# Fitting a nanobody to a helical face of a phage tail fiber protein

A helical surface that mixes charged and greasy side chains poses a chemical problem: a binder must bury hydrocarbon without leaving polar groups short of partners. The target here is a putative tail fiber protein from the bacterial prophage PSPPH06, possibly a single domain of it.

Target sequence: MTMYFLPSTGGFRESTIHTIPSDAVEITSEEHRALLDAQSQGCSIQPGPDGRPVAVEPPAPSSEQLAASIRAERDRRLAAVVWLRDRHRDELELGLATTLDIVRYSALMTYIQALRDLPEQAGFPWTGPEDAACPWPGEPA

Starting nanobody: QVQLVESGGGLVQPGRSLRLSCAASGYTSSGYFAAWYRQAPGKQRELVASISSLGNSQYADSVKGRFTISRDNGKNTVYLQMNSLKPEDTAVYYCNVDDPDYWGQGTQVTVSS

In silico complex, binder last:
């Protein structure tokens, strides 16, 4: 039950399942787990100078890619709430009592506008939609 | 390009009336909503009144019975008749046409003795 890294392919082998090539590098179970965790986080596993596996972070996204990611997330958040605006407008058009009162409707419209204006904020696109600096508006109550 | 121009604001004494106008150019007001909002210094912008394309309206509690929103379909103009004005009505008043969410520059209303 010994794990090995193959520098020539970038793959892993287990001694109970595979023939172990002479260029394979023995790793501990802890190292293997850490490398798989890094891989799940987006890293690639590459041979280092000594043939041992290292986790290499992907290249940083471009500003265009970061901006697109924020716009995609903004669009998802808009899609989640636009039906509430549409319902309010339909109810009023038909002369029905509206489900949202005017205070809640005003907060909804403010939220929608803040989402639309997000790409105009200073610092856009930050480091993407998960950056703490990205000023996602608070959802209305 | 759509432009909204508010007019009719001014300085008035309590108890008096003003009529605000919002003229839209480059846009028909055939959408679902036109609305008046207001923003007092240091406060959040609040919806005052809205009106659907068929003339059904809704009002904030603070202005019910005193303010009337109306529209003239032939002039692409929305009005806010403000009666019995109070110092609490002091704000910049903004017109909004919700489709496509354009805002005007605002008109100042000041109610003071």
């Amino acid at each position: 039950m010994t794990m090995y890294f193959l520098p020539s392919t970038g793959g892993f082998r287990e001694s109970t399942i595979h023939t172990i090539p002479s260029d394979a590098v023995e790793i501990t179970s802890e190292e293997h787990r850490a490398l798989l965790d890094a891989q799940s986080q987006g890293c690639s596993i590459q041979p280092g100078p000594d043939g041992r596996p290292v986790a290499v972070e992907p290249p940083a996204p471009s500003s265009e890619q970061l901006a697109a990611s924020i716009r995609a997330e903004r669009d998802r958040r808009l899609a989640a709430v636009v039906w509430l605006r549409d319902r309010h407008r339909d109810e009023l058009e038909l002369g029905l009592a509206t489900t949202l009162d005017i205070v809640r409707y005003s907060a909804l419209m403010t939220y929608i506008q803040a989402l639309r204006d997000l790409p105009e904020q200073a610092g856009f696109p930050w480091t993407g939609p998960e950056d703490a600096a990205c000023p996602w508006p608070g959802e209305p109550a | 390009q759509v432009q909204l121009v508010e007019s009719g604001g001014g300085l008035v004494q309590p108890g008096r009336s003003l009529r605000l106008s919002c003229a839209a150019s480059g846009y028909t007001s055939s959408g679902y909503f036109a609305a008046w909002y207001r923003q007092a210094p240091g406060k959040q912008r609040e919806l005052v009144a809205s009106i659907s394309s068929l003339g059904n309206s809704q009002y904030a509690d603070s202005v019910k019975g005193r303010f009337t929103i109306s529209r003239d379909n032939g002039k692409n103009t929305v009005y806010l008749q403000m009666n019995s004005l109070k110092p609490e009505d002091t704000a910049v008043y903004y017109c909004n046409v919700d489709d496509p969410d354009y805002w005007g520059q605002g008109t100042q209303v000041t109610v003071s003795s």

All structures and outcomes are computed, with nothing measured at the bench. Numbering is sequential along each chain and follows no antibody scheme. Each mutant is made from the template, the best design so far, and compared with it. The first template has no reliable docked position, so its contacts are unknown.

## D to N at position 98, D to W at position 101

These substitutions remove negative charge from the binder's CDR3 loop. Set against the template, the mutant is a weaker predicted binder. Its placement stays uncertain, so contacts offer no explanation.

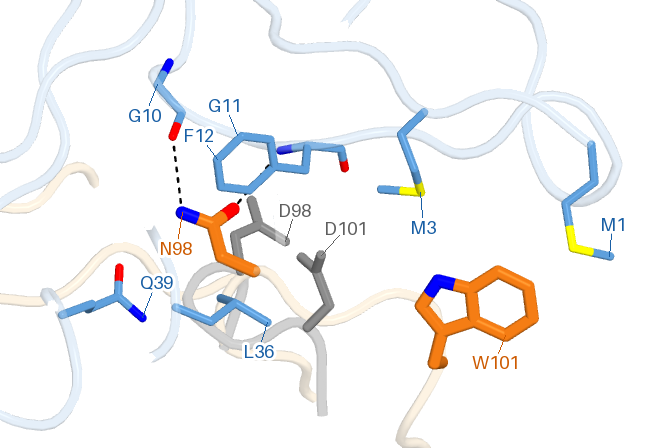
Substitutions at 98 and 101 near target F12, L36 and Q39, with the old binder overlaid, old side chains gray, new ones orange and target residues blue. These views use one predicted model apiece and draw its polar contacts as dashes; a bond that most other predictions lack is treated as absent in the text.

## F to M at position 33, S to K at position 53, S to I at position 57

A CDR1 ring becomes a flexible chain, while CDR2 gains charge and hydrocarbon. In this model, the binder appears worse at binding the target. Again, no dependable pose emerges.

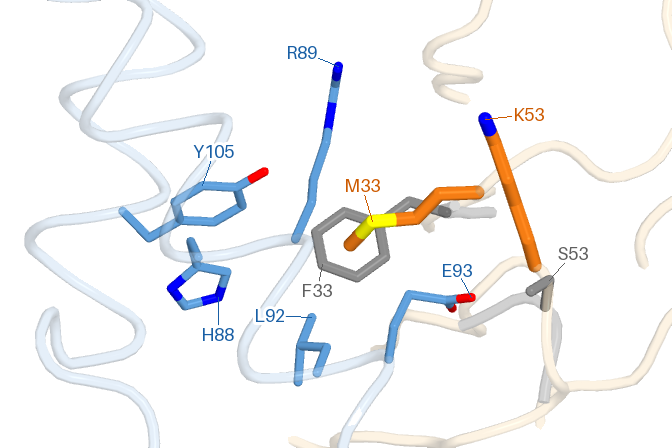
Substitutions at 33 and 53 near target R89, L92 and E93.

## Y to Q at position 32, F to A at position 33, D to Y at position 98

CDR1 gives up two rings and CDR3 gains one. Honestly, the prediction looks like a step backward. The docking is still too doubtful to say why.

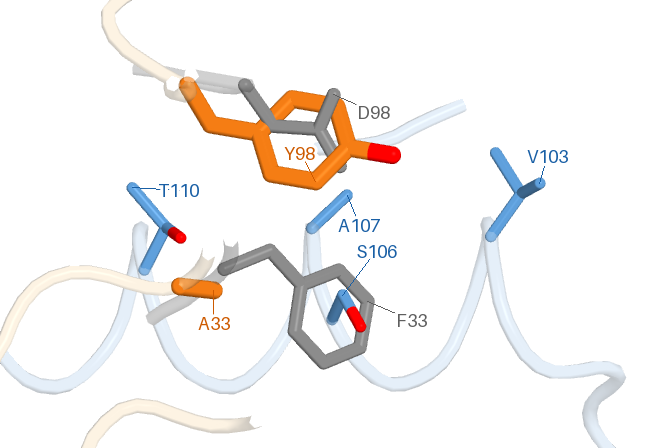
Substitutions at 33 and 98 near target S106 and T110, with the old binder overlaid.

## D to W at position 101

The CDR3 acid becomes a broad aromatic side chain, this time alone. The binder is expected to bind less tightly. Tryptophan by itself does not settle the pose, and the starting design remains the template.

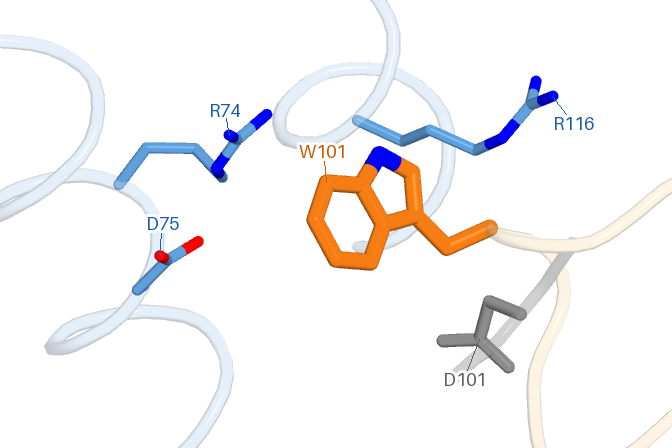
The substitution at 101 near target R74 and R116, with the old binder overlaid.

## S to P at position 50, S to A at position 52, D to W at position 101

The same tryptophan accompanies two small nonpolar residues in CDR2. This mutant is a far stronger predicted binder and becomes the template.

A defined interface appears: P50 rests against target L92, A52 against L92 and E93, and W101 against R116. Replacing hydroxyls plausibly makes the leucine easier to bury. Since W101 alone did not help, at least one CDR2 substitution seems necessary, but the credit cannot be divided.

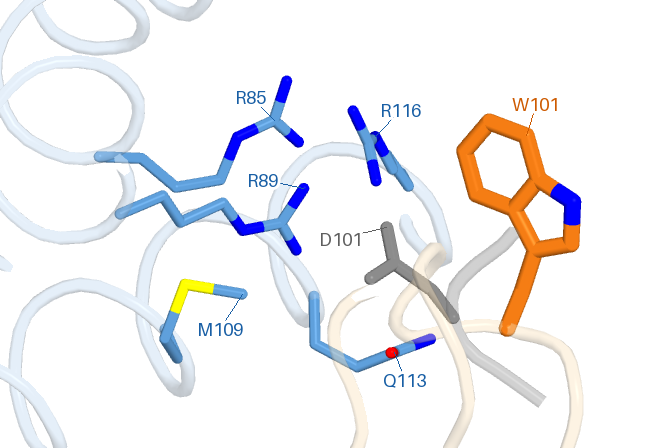
The substitution at 101 near target M109, Q113 and R116.

## P to D at position 100

P100 in CDR3 lies against target M109 and Q113. In this model, aspartate appears to leave the binder better at binding, and it is carried forward.

D100 has no lasting target contact, and the backbone of framework L47 loses its hydrogen bond to target S106. The contacts do not explain the gain, though removing proline may let the loop relax.

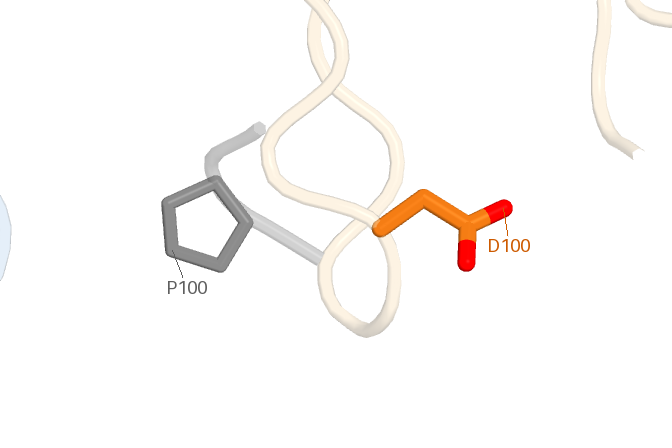
The substitution at 100, with the old binder overlaid and no target residue close enough to draw.

## F to W at position 33, S to Y at position 53, S to F at position 57

F33 lies against target R89 and L92. S53 hydrogen-bonds to E93 through both backbone and side chain, and S57 only grazes L92. The mutant looks like a step backward in the prediction.

W33 additionally reaches target Y105, F57 stays marginal, and binder L54 now meets E93. Y53 keeps only the backbone bond. That loss may matter, but no substitution is isolated.

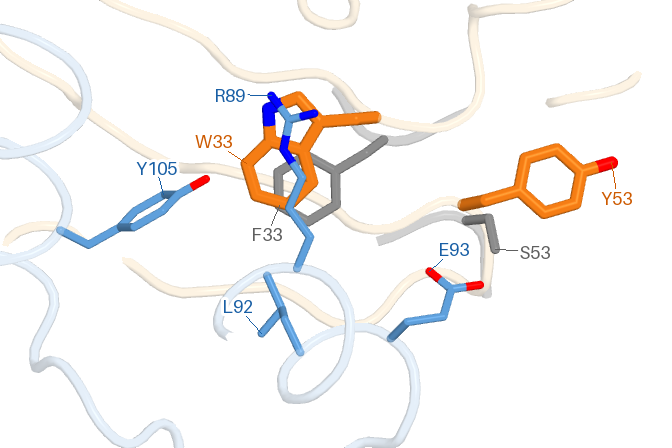
Substitutions at 33 and 53 near target R89, L92, E93 and Y105.

## S to W at position 53

Here only the serine bonded to target E93 changes. The binder is expected to bind less tightly.

W53 keeps the backbone bond and L54 adds one, but the side-chain bond disappears, and binder P50 and Q58 leave target I102. The ring probably offers the carboxylate too little in exchange for the hydroxyl.

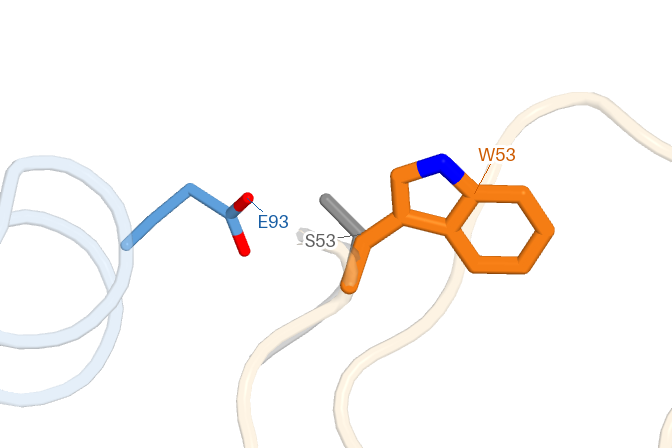
The substitution at 53 beside target E93.

## D to T at position 99

D99 in CDR3 only brushes target R89. Set against the template, the threonine mutant is a weaker predicted binder.

T99 holds no persistent contact. Even a loosely placed acid may benefit from the nearby arginine's charge.

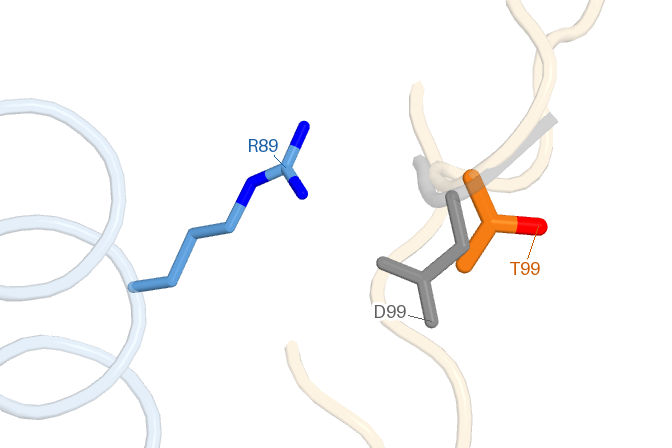
The substitution at 99 near target R89.

## A to H at position 52

A52 sits against target L92 and E93. In this model, histidine appears to leave the binder far worse at binding.

H52 touches only E93. Although L47 regains its bond to target S106, S53 loses its bonds to E93 and binder N56 comes off L92. The space probably fits a methyl group, with a ring levering CDR2 away.

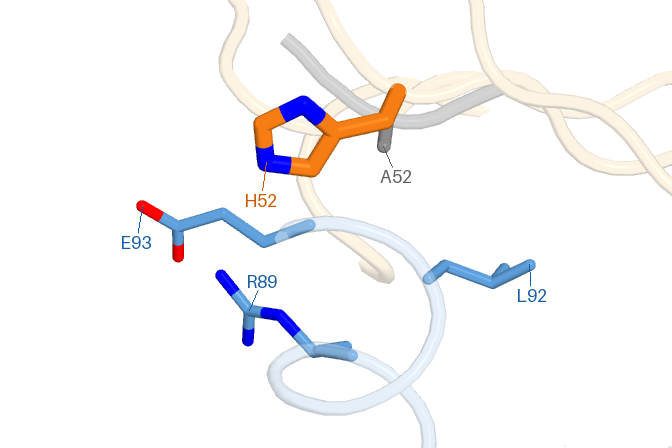
The substitution at 52 near target R89, L92 and E93.

## S to K at position 53, D to N at position 98

S53 hydrogen-bonds to target E93, and D98 forms a salt bridge with R89. Honestly, the prediction looks like an improvement, and the mutant becomes the template.

K53 keeps the backbone bond and lies along E93, which also bonds to the backbone of L54. N98 exchanges the salt bridge for a backbone hydrogen bond to R89. Lysine's charge may suit the glutamate, although no salt bridge appears. Both substitutions featured in losing mutants before a pose was established, and neither is tested alone.

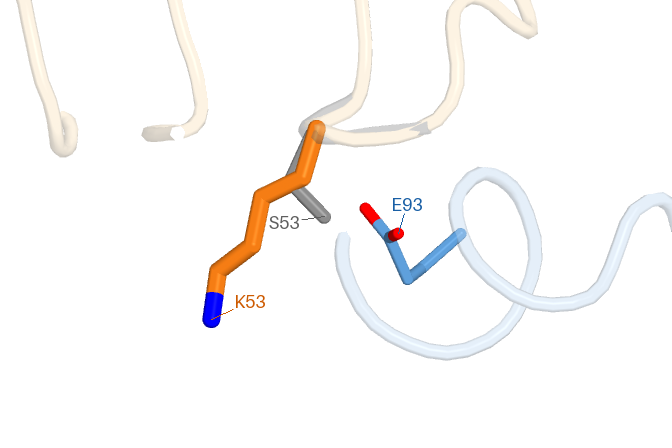
The substitution at 53 beside target E93.

## D to E at position 99, W to F at position 101

D99 now contacts target R85 and M109, and its backbone bonds to R116, against which W101 rests. The mutant is expected to bind less tightly.

E99 forms salt bridges with R85 and R89, and F101 touches M109, I112, Q113 and R116. Position 99 loses M109 and the backbone bond, however, which may outweigh the additions. Either substitution could be responsible.

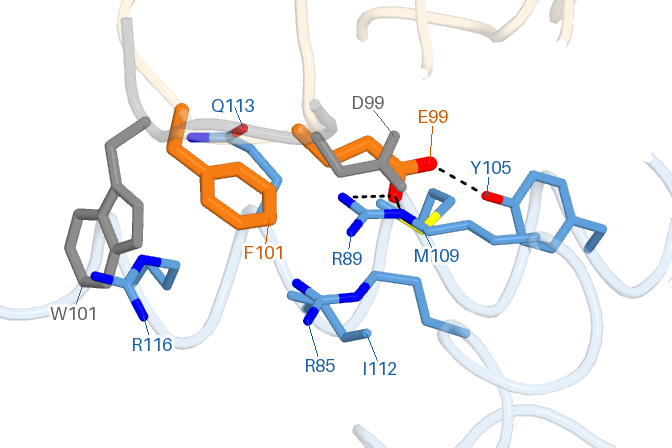
Substitutions at 99 and 101 near target R85, R89, M109 and R116.

## N to G at position 56, S to T at position 57, W to D at position 101

N56 covers target L92 and hydrogen-bonds to the backbone of L92 and E93. S57 skims L92, and W101 meets R116. The mutant is a far weaker predicted binder than the template.

G56 loses those bonds and, like T57, hardly reaches L92. D101 still touches R116 and bonds to Q113, but sits near the like charge of target D117. Lost anchoring and repulsion could both contribute.

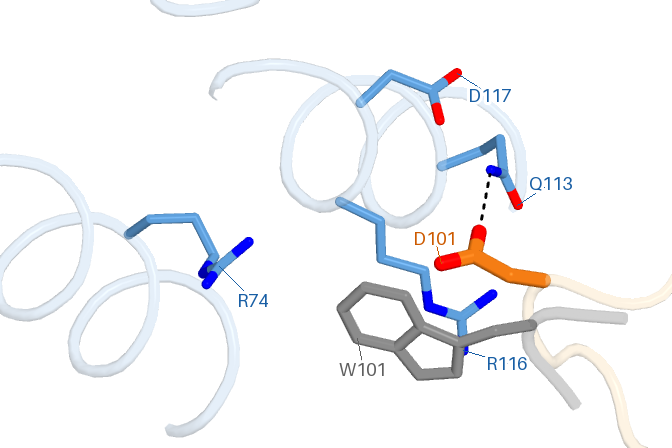
The substitution at 101 near target Q113, R116 and D117.

## F to S at position 33, N to L at position 98

F33 spans target R89 and L92, while the N98 backbone bonds to R89. In this model, the binder appears worse at binding.

S33 keeps only R89, L98 loses the bond, and framework L47 leaves target I102. New salt bridges from D100 to R85 and R89 evidently do not compensate. Uncovering L92 is one plausible cost.

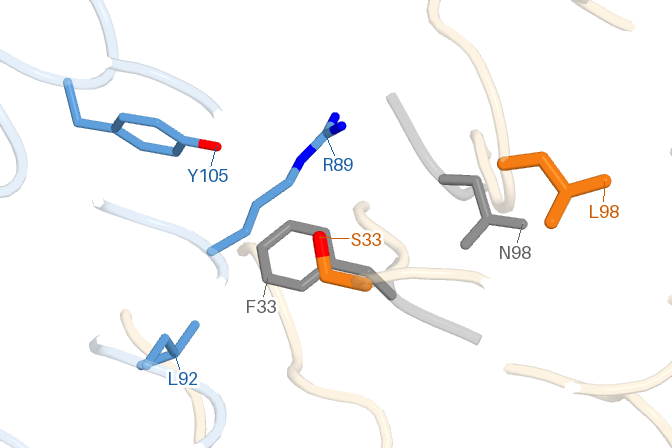
Substitutions at 33 and 98 near target R89, L92 and Y105.

## F to Y at position 33

This substitution adds just a hydroxyl to the ring touching target R89 and L92. The prediction looks like a step backward.

Y33 keeps R89 but loses L92. Binder L47 also leaves I102, D99 leaves M109, and N98 loses its bond to R89. The hydroxyl probably shifts the ring and disturbs the wider fit.

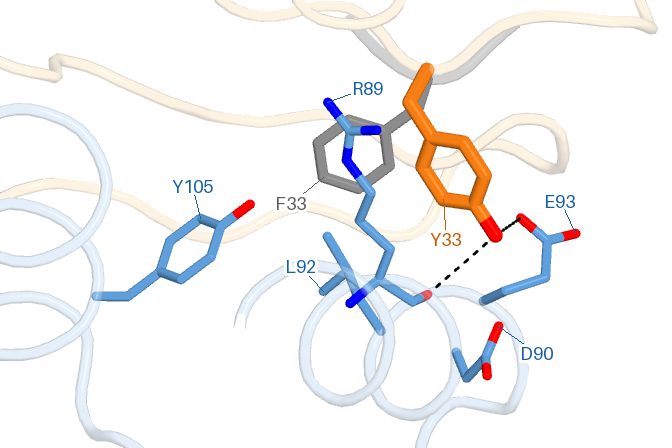
The substitution at 33 near target R89, D90, L92 and E93.

## The final template and what the target wants

The best design carries P50, A52, K53, N98, D100 and W101. Its predicted binding is far better than the start's, with an interface modelled at moderate confidence.

Final sequence: QVQLVESGGGLVQPGRSLRLSCAASGYTSSGYFAAWYRQAPGKQRELVAPIAKLGNSQYADSVKGRFTISRDNGKNTVYLQMNSLKPEDTAVYYCNVNDDWYWGQGTQVTVSS

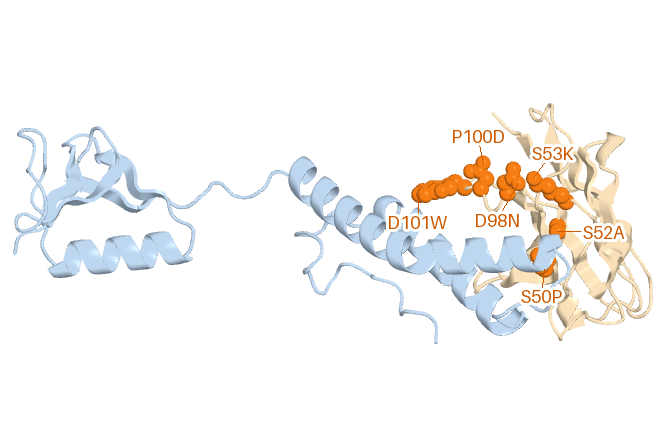
The final complex, with the target pale blue, the binder pale orange and side chains differing from the start as orange spheres.

The predictions favor a close fit around target L92: phenylalanine at binder position 33, compact nonpolar residues at 50 and 52, and an asparagine at 56 that reaches the target backbone. Target E93 takes backbone bonds from positions 53 and 54, and lysine at 53 is favored together with asparagine at 98.

In CDR3, the favored design has a short acid at 99, aspartate rather than proline at 100, and tryptophan against target R116 at 101. The unchanged binder residues L47, Q58 and W103 complete the interface, with L47 against target I102, Y105 and S106, Q58 bonded to H88 and T98, and W103 bonded to Q113.

The predictions discourage rings at 52 or 53, a hydroxyl on the ring at 33 and, less certainly, an acid at 101. Extra salt bridges are no guarantee of a gain when existing packing and backbone bonds are lost.